Interviewer: How does a small helical binder grip a site that mixes hydrophobic side chains with polar groups and exposed backbone, spread over helices and loops? That is the problem posed by a DUF3263 domain-containing protein from Microbacterium.

The target sequence: MPTVPELFAFENQHPRHTSHKEMLIVDELGLAPARYYQLLNHAAGSLEGVQLDPILCRRVTHSRLVRDDRPAS

The starting minibinder, 81 residues long: PSAIERALEILSQHPGYSEVERRLARFVRRKRAGELRNITEEEAFEIKRDQNAYYDALEPLVPRELLEAFLEELYYLMFNP

Designer: It mainly uses helices 3 and 4. All structures and outcomes here are computed predictions, with nothing measured. Every swap is in the binder, and each round is compared with the working design, the best so far.

Interviewer: We begin with N52M and F79D. N52 hydrogen-bonds to the backbone of target N41, while F79 rests against target H17, Y37, L65 and V66. Is this variant predicted to be the better binder?

Designer: No, predicted far worse, so both are dropped. It has no reliable placement on the target. A carboxylate probably suits that largely hydrophobic patch poorly, but either swap could be responsible.

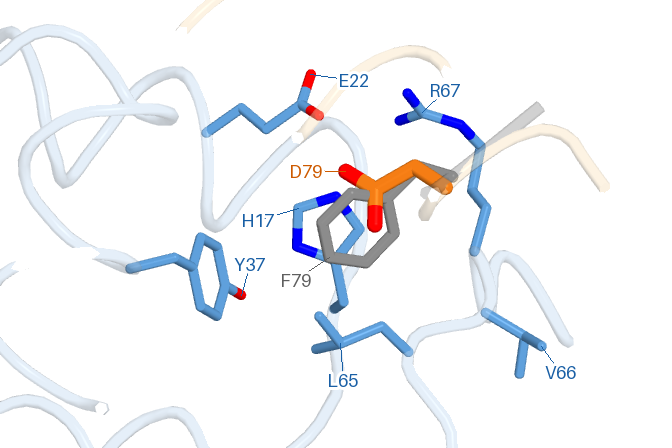
F79D laid onto the earlier pose, with the old side chain gray, the new one orange, and target residues including H17, Y37, L65 and V66 blue. Each close-up shows one of several predicted models, with close polar atoms joined by dashes; the text follows the consensus of the predictions, so the two can differ.

Interviewer: Next come K48H and Y54F, in helix 3. K48 touches target T61 and hydrogen-bonds to the backbone of V60 and S63; Y54 has no lasting target contact. Any binding penalty?

Designer: None; it's a predicted bonus, and both are kept. H48 retains the T61 and S63 contacts, adds hydrogen bonds to target N41 and lies against N41 and L65. Its polar ring plausibly bridges the target's helix and loop, though Y54F may contribute.

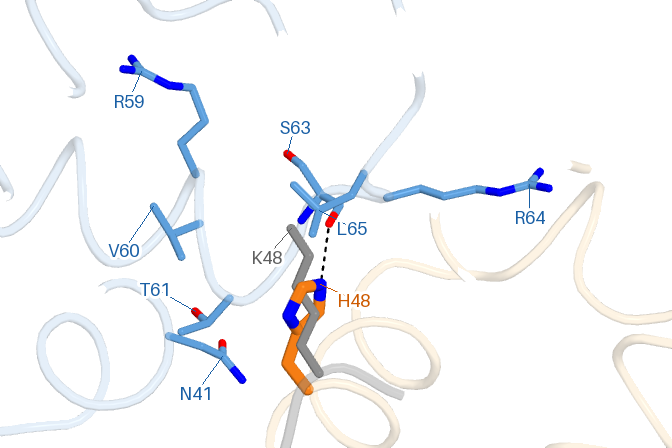
K48H with target N41, T61, S63 and L65.

Interviewer: Would N52H with F79Y hurt the grip? N52 bonds to target N41, and F79 still covers the patch around target Y37 and L65.

Designer: Yes, predicted binding weakens greatly, and neither stays. No dependable complex emerges. Both replacements are larger, so crowding is possible, but their effects can't be separated.

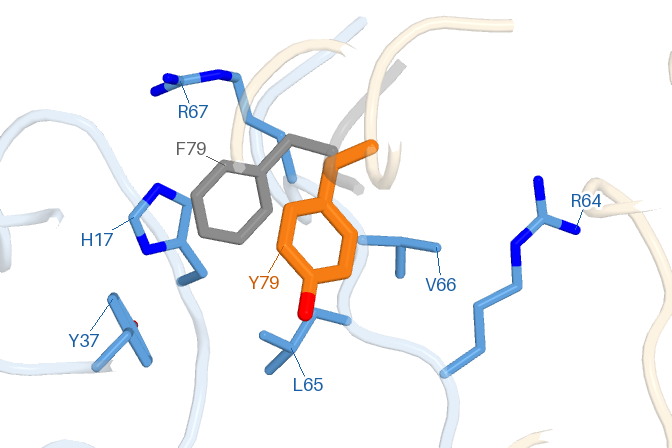
F79Y laid onto the earlier pose, near target H17, Y37, L65 and V66.

Interviewer: Is binding impaired by N52M alone, replacing the amide that bonds to target N41?

Designer: Yes, severely in the prediction, so N52 stays. The binding arrangement is again uncertain. Methionine is longer and cannot reproduce the amide's hydrogen bonds, suggesting that this position needs a compact polar group.

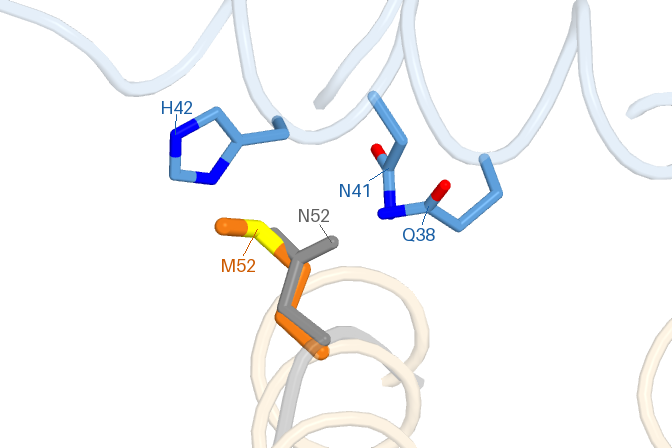
N52M laid onto the earlier pose, beside target Q38, N41 and H42.

Interviewer: The binder's R64, in helix 4, makes no regular target contact. Is R64P predicted to bind better?

Designer: Yes, predicted better, and it joins the working design. Proline doesn't engage the target either, but binder Y75 recovers hydrogen bonds to target H17 and E22 that vanished in round two. Proline may stiffen the start of helix 4 and adjust its position.

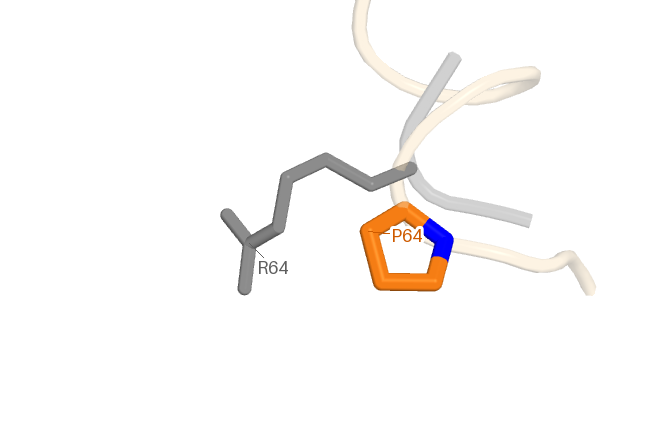
Binder swap R64P, with no target residue close enough to draw.

Interviewer: Now E9A and A44W. E9, in helix 1, is off the interface; A44, in helix 3, touches target H62. Any penalty?

Designer: None predicted, and no bonus either, so neither is adopted. W44 spreads over target H62, S63 and R64, while binder I39 loses its contact with that arginine. The gains and losses may cancel.

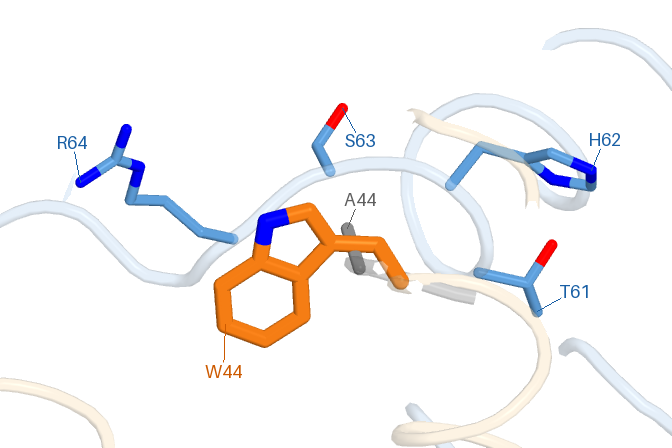
A44W with target T61, H62, S63 and R64.

Interviewer: Y55, in helix 3, hydrogen-bonds to target R35 and leans on Q38. Would Y55L hurt the grip?

Designer: Yes, modelled binding weakens sharply, and tyrosine stays. The variant can't be placed with confidence. Leucine lacks both the hydroxyl and the flat ring, and either could matter.

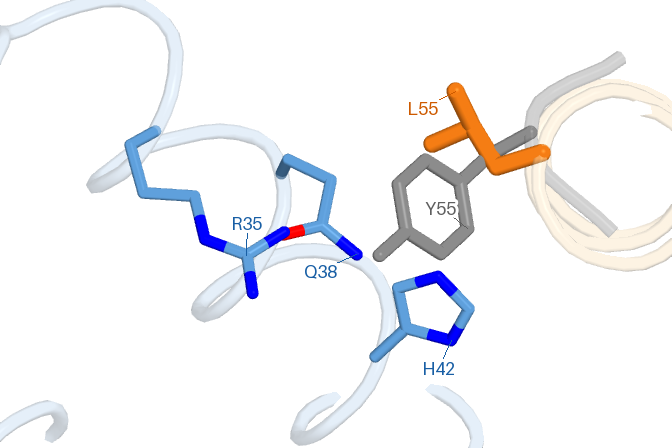
Y55L with target R35, Q38 and H42.

Interviewer: Take L8V, H14R, E21A and A44W together. The first three, in helix 1, a loop and helix 2, have no steady target partners; A44 touches target H62. Is binding impaired?

Designer: Not at all; it's predicted to be enhanced, and all four carry forward. W44 again covers target H62, S63 and R64, and binder N52 gains hydrogen bonds to target N41 and the H42 backbone. The other three remain off the interface. Since A44W brings no gain alongside E9A, it can't take sole credit.

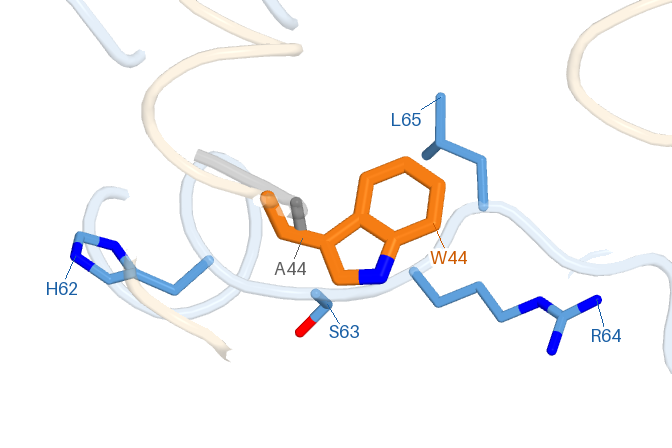
A44W with target H62, S63, R64 and L65.

Interviewer: What about F45Q and Y75L? F45 lies against target T61 and H62. Y75 hydrogen-bonds to target H17 and E22 and nestles against P33, A34 and Y37. Is this predicted to be the better binder?

Designer: No, predicted worse, and both are discarded. Q45 gains a hydrogen bond to target H62 but stops packing against T61. L75 keeps target P33, A34 and Y37 but loses both hydrogen bonds. Losing either aromatic residue could explain the decline.

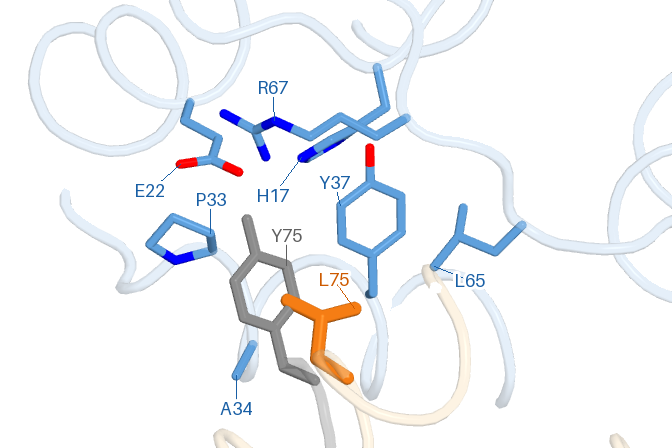
Y75L with target H17, E22, P33, A34 and Y37.

Interviewer: Binder V62 sits in a loop without a regular target partner. Any penalty from V62A?

Designer: None; a computed bonus, so it stays. Alanine also lacks a partner, but binder H48 now packs against target N41, and binder L71 against target R35. A smaller residue between helices 3 and 4 may let them settle more snugly.

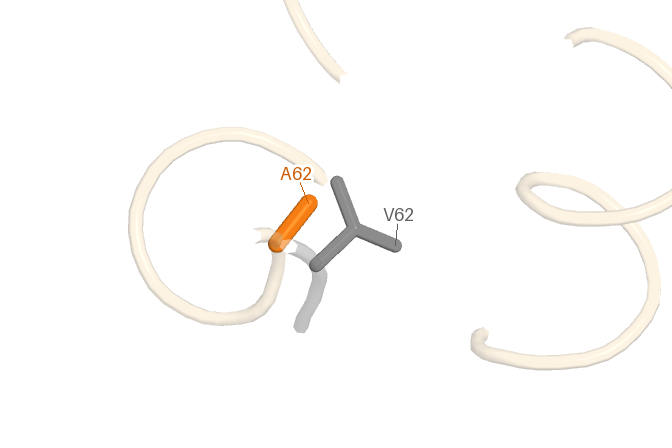
Binder swap V62A, with no target residue in range.

Interviewer: M78 rests on target L65, and P81, at the binder's tail, grazes target R64. Would M78G with P81E hurt the grip?

Designer: Yes, predicted binding is far weaker, so both are dropped. G78 only brushes L65, E81 still grazes R64, and binder F79 loses target Y37. Glycine removes hydrophobic surface and may fray helix 4, although the added charge could matter too.

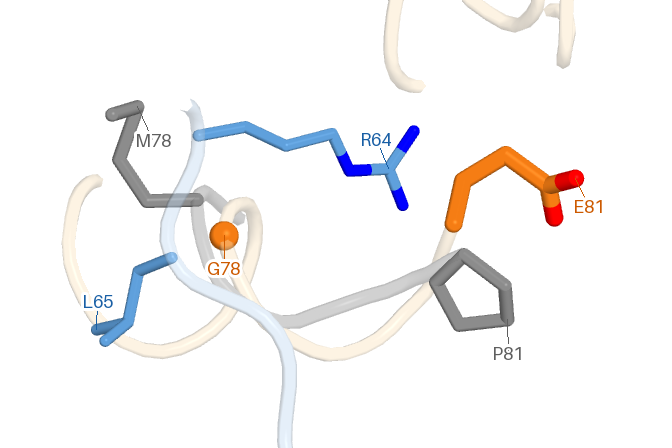
M78G and P81E with target R64 and L65.

Interviewer: G16 is a binder loop residue off the interface. Is binding impaired by G16E?

Designer: Yes, heavily in the model, so it isn't kept. E16 finds no target partner, and binder L71 loses target R35. That hardly explains so large a decline.

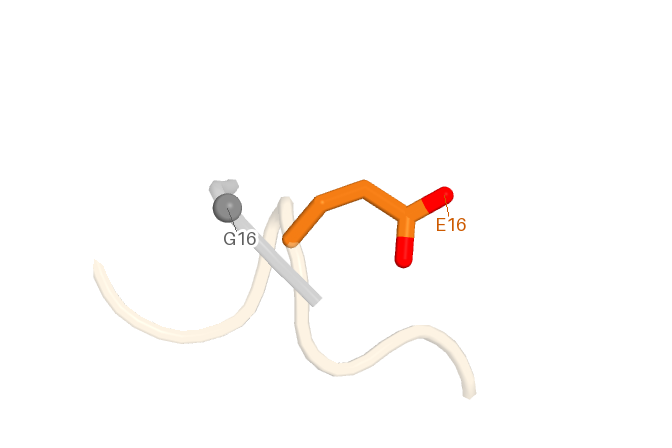
G16E, with no target residue near enough to show.

Interviewer: Binder N38, in another loop, also lacks steady target contact. Is N38D predicted to bind better?

Designer: No, predicted far worse, and asparagine stays. D38 doesn't engage the target, yet binder N52 loses its bond to the target's H42 backbone, and binder L71 loses target R35. The effect seems indirect.

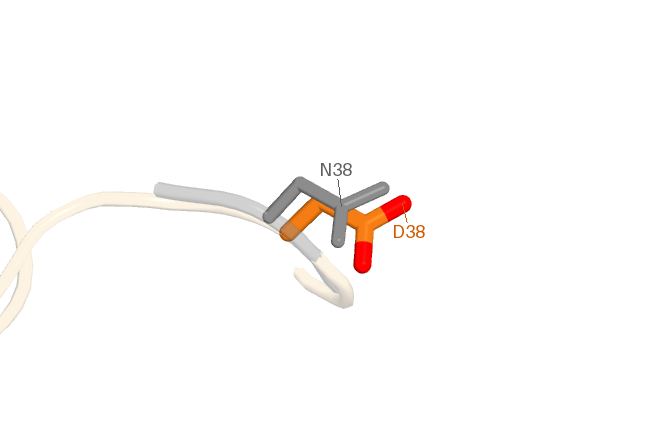
Binder swap N38D, with no target residue in range.

Interviewer: Any penalty from Q13E and R26E? They sit in helices 1 and 2, neither holding the target.

Designer: Yes, a large predicted penalty, so both go. The contacts are unchanged and offer no explanation. As in the previous three rounds, the binder becomes more negative, which may be unfavorable.

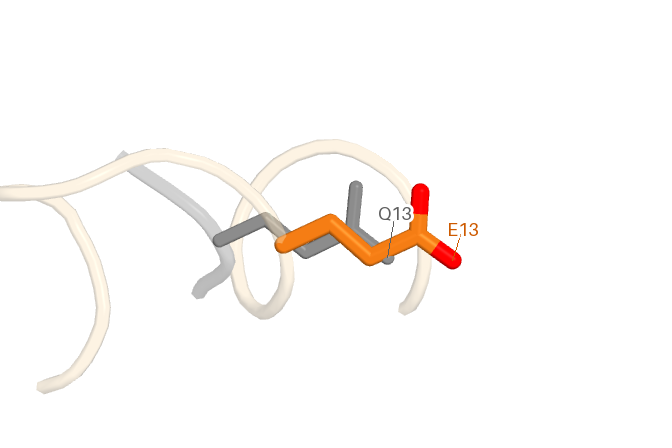
Q13E, with no target residue close enough to draw.

Interviewer: Suppose E9A and G16E come together, both at positions off the interface. Would that hurt the grip?

Designer: No, binding is expected to hold steady, and the working design stands. No contacts change. E9A apparently offsets G16E, perhaps by restoring the net charge, so glycine itself doesn't seem essential there.

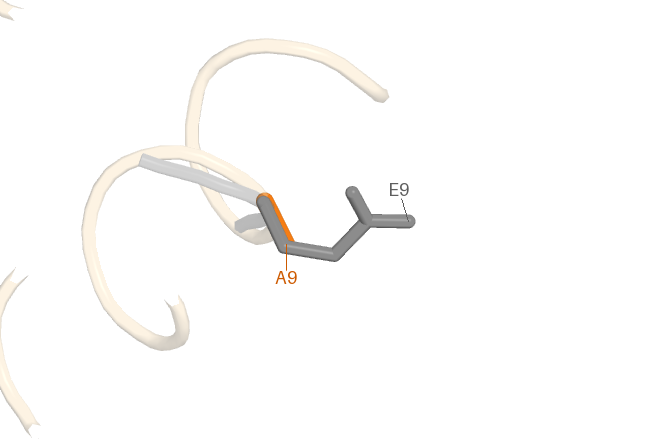
E9A, with no target residue near enough to show.

Interviewer: Consider E41H and N80Q. Binder E41, in helix 3, forms a salt bridge with target R58 and touches H62; N80, in the tail, skims target R64. Is binding impaired?

Designer: Not at all; predicted binding is enhanced, and both are kept. H41 gives up the salt bridge but lies against target H62 and hydrogen-bonds to its backbone. Q80 has no lasting contact. That backbone bond may be worth more than the ion pair, though neither swap is isolated.

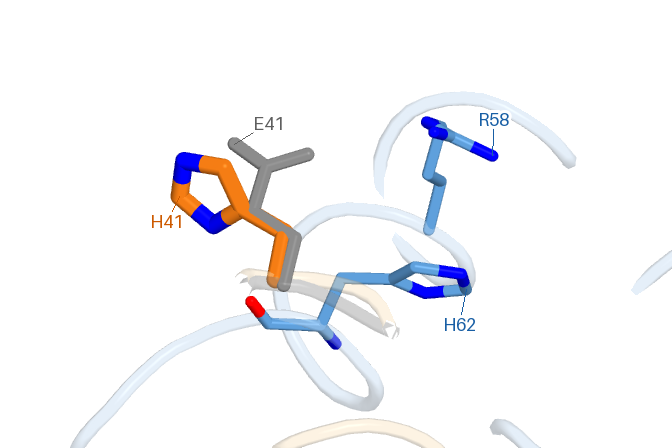
E41H with target R58 and H62.

Interviewer: Now H48N and Y55F. H48 bonds to target N41 and the S63 backbone and rests against N41 and T61; Y55 now just leans on target Q38. Is this predicted to be the better binder?

Designer: No, predicted worse, so neither stays. F55 keeps Q38. N48 keeps T61 and a bond to N41 but loses S63, perhaps because it is too short to span the gap. Y55F could share the blame.

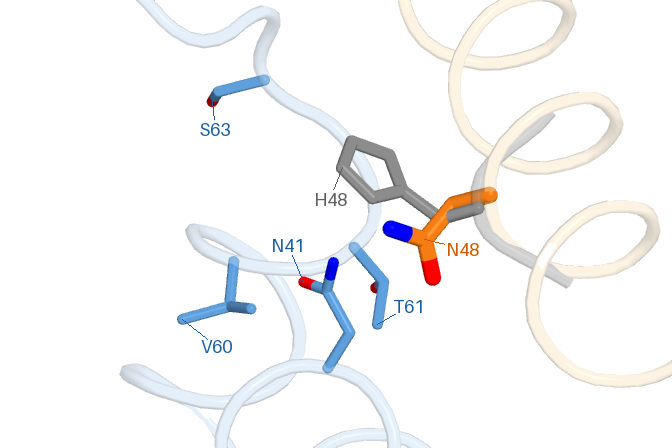
H48N with target N41, V60, T61 and S63.

Interviewer: Any penalty from H48I alone, replacing that link between target N41 and S63?

Designer: Yes, a predicted penalty, and histidine stays. I48 still packs against target N41 and T61 but makes no hydrogen bonds to the target, and binder N52 loses some of its own. Filling the space apparently isn't enough without polar atoms.

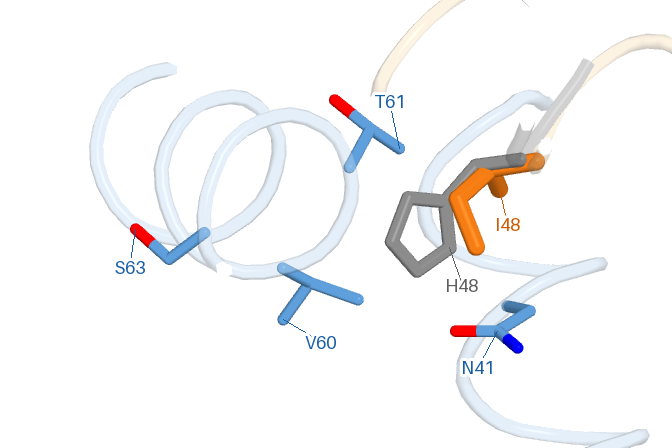
H48I with target N41, V60, T61 and S63.

Interviewer: Binder H41 holds target H62, and H48 links target N41 and S63. Would H41E with H48N hurt the grip?

Designer: Yes, modelled binding weakens, so both are rejected. E41 regains the salt bridge to target R58, but N48 again misses S63, and binder W44 and F45 lose contacts along target T61 to S63. A looser hold on that stretch is a plausible cause, and either swap may contribute.

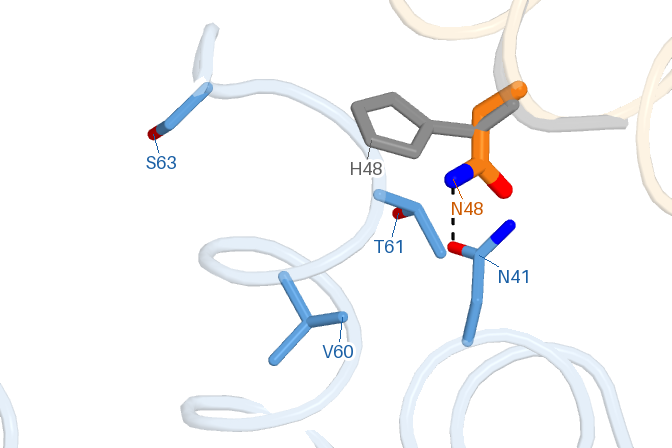
H48N beside target N41, V60, T61 and S63.

Interviewer: Which design comes out best overall?

Designer: The one carrying L8V, H14R, E21A, E41H, A44W, K48H, Y54F, V62A, R64P and N80Q. It is predicted to bind far better than the start, with a confidently modelled interface.

Its sequence: PSAIERAVEILSQRPGYSEVARRLARFVRRKRAGELRNITHEEWFEIHRDQNAFYDALEPLAPPELLEAFLEELYYLMFQP

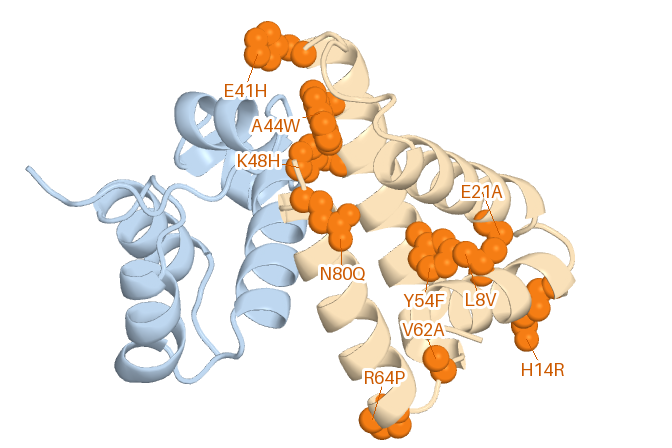
The final complex, with the target pale blue, the binder pale orange and side chains that differ from the start as orange spheres.

Interviewer: So what does this target want from a binder?

Designer: The predictions favor a polar center flanked by aromatic and hydrophobic packing. In the center, binder H48 links target N41 to the S63 backbone, while the compact amide of binder N52 engages target N41 and H42. Beside them, the rings of binder H41, W44 and F45 cover target T61 through R64, and binder Y55 and L71 rest on target Q38.

Along helix 4, they favor tyrosine at 75, which packs against target P33, A34 and Y37 while bonding to H17 and E22, and hydrophobic M78 and F79 around target L65. The evidence for those three comes from paired swaps. Away from the interface, proline at binder position 64 and alanine at 62 each help.

The predictions argue against aliphatic replacements at 48, 52 and 55, and, more tentatively, against adding acidic residues without compensation, even at positions off the interface.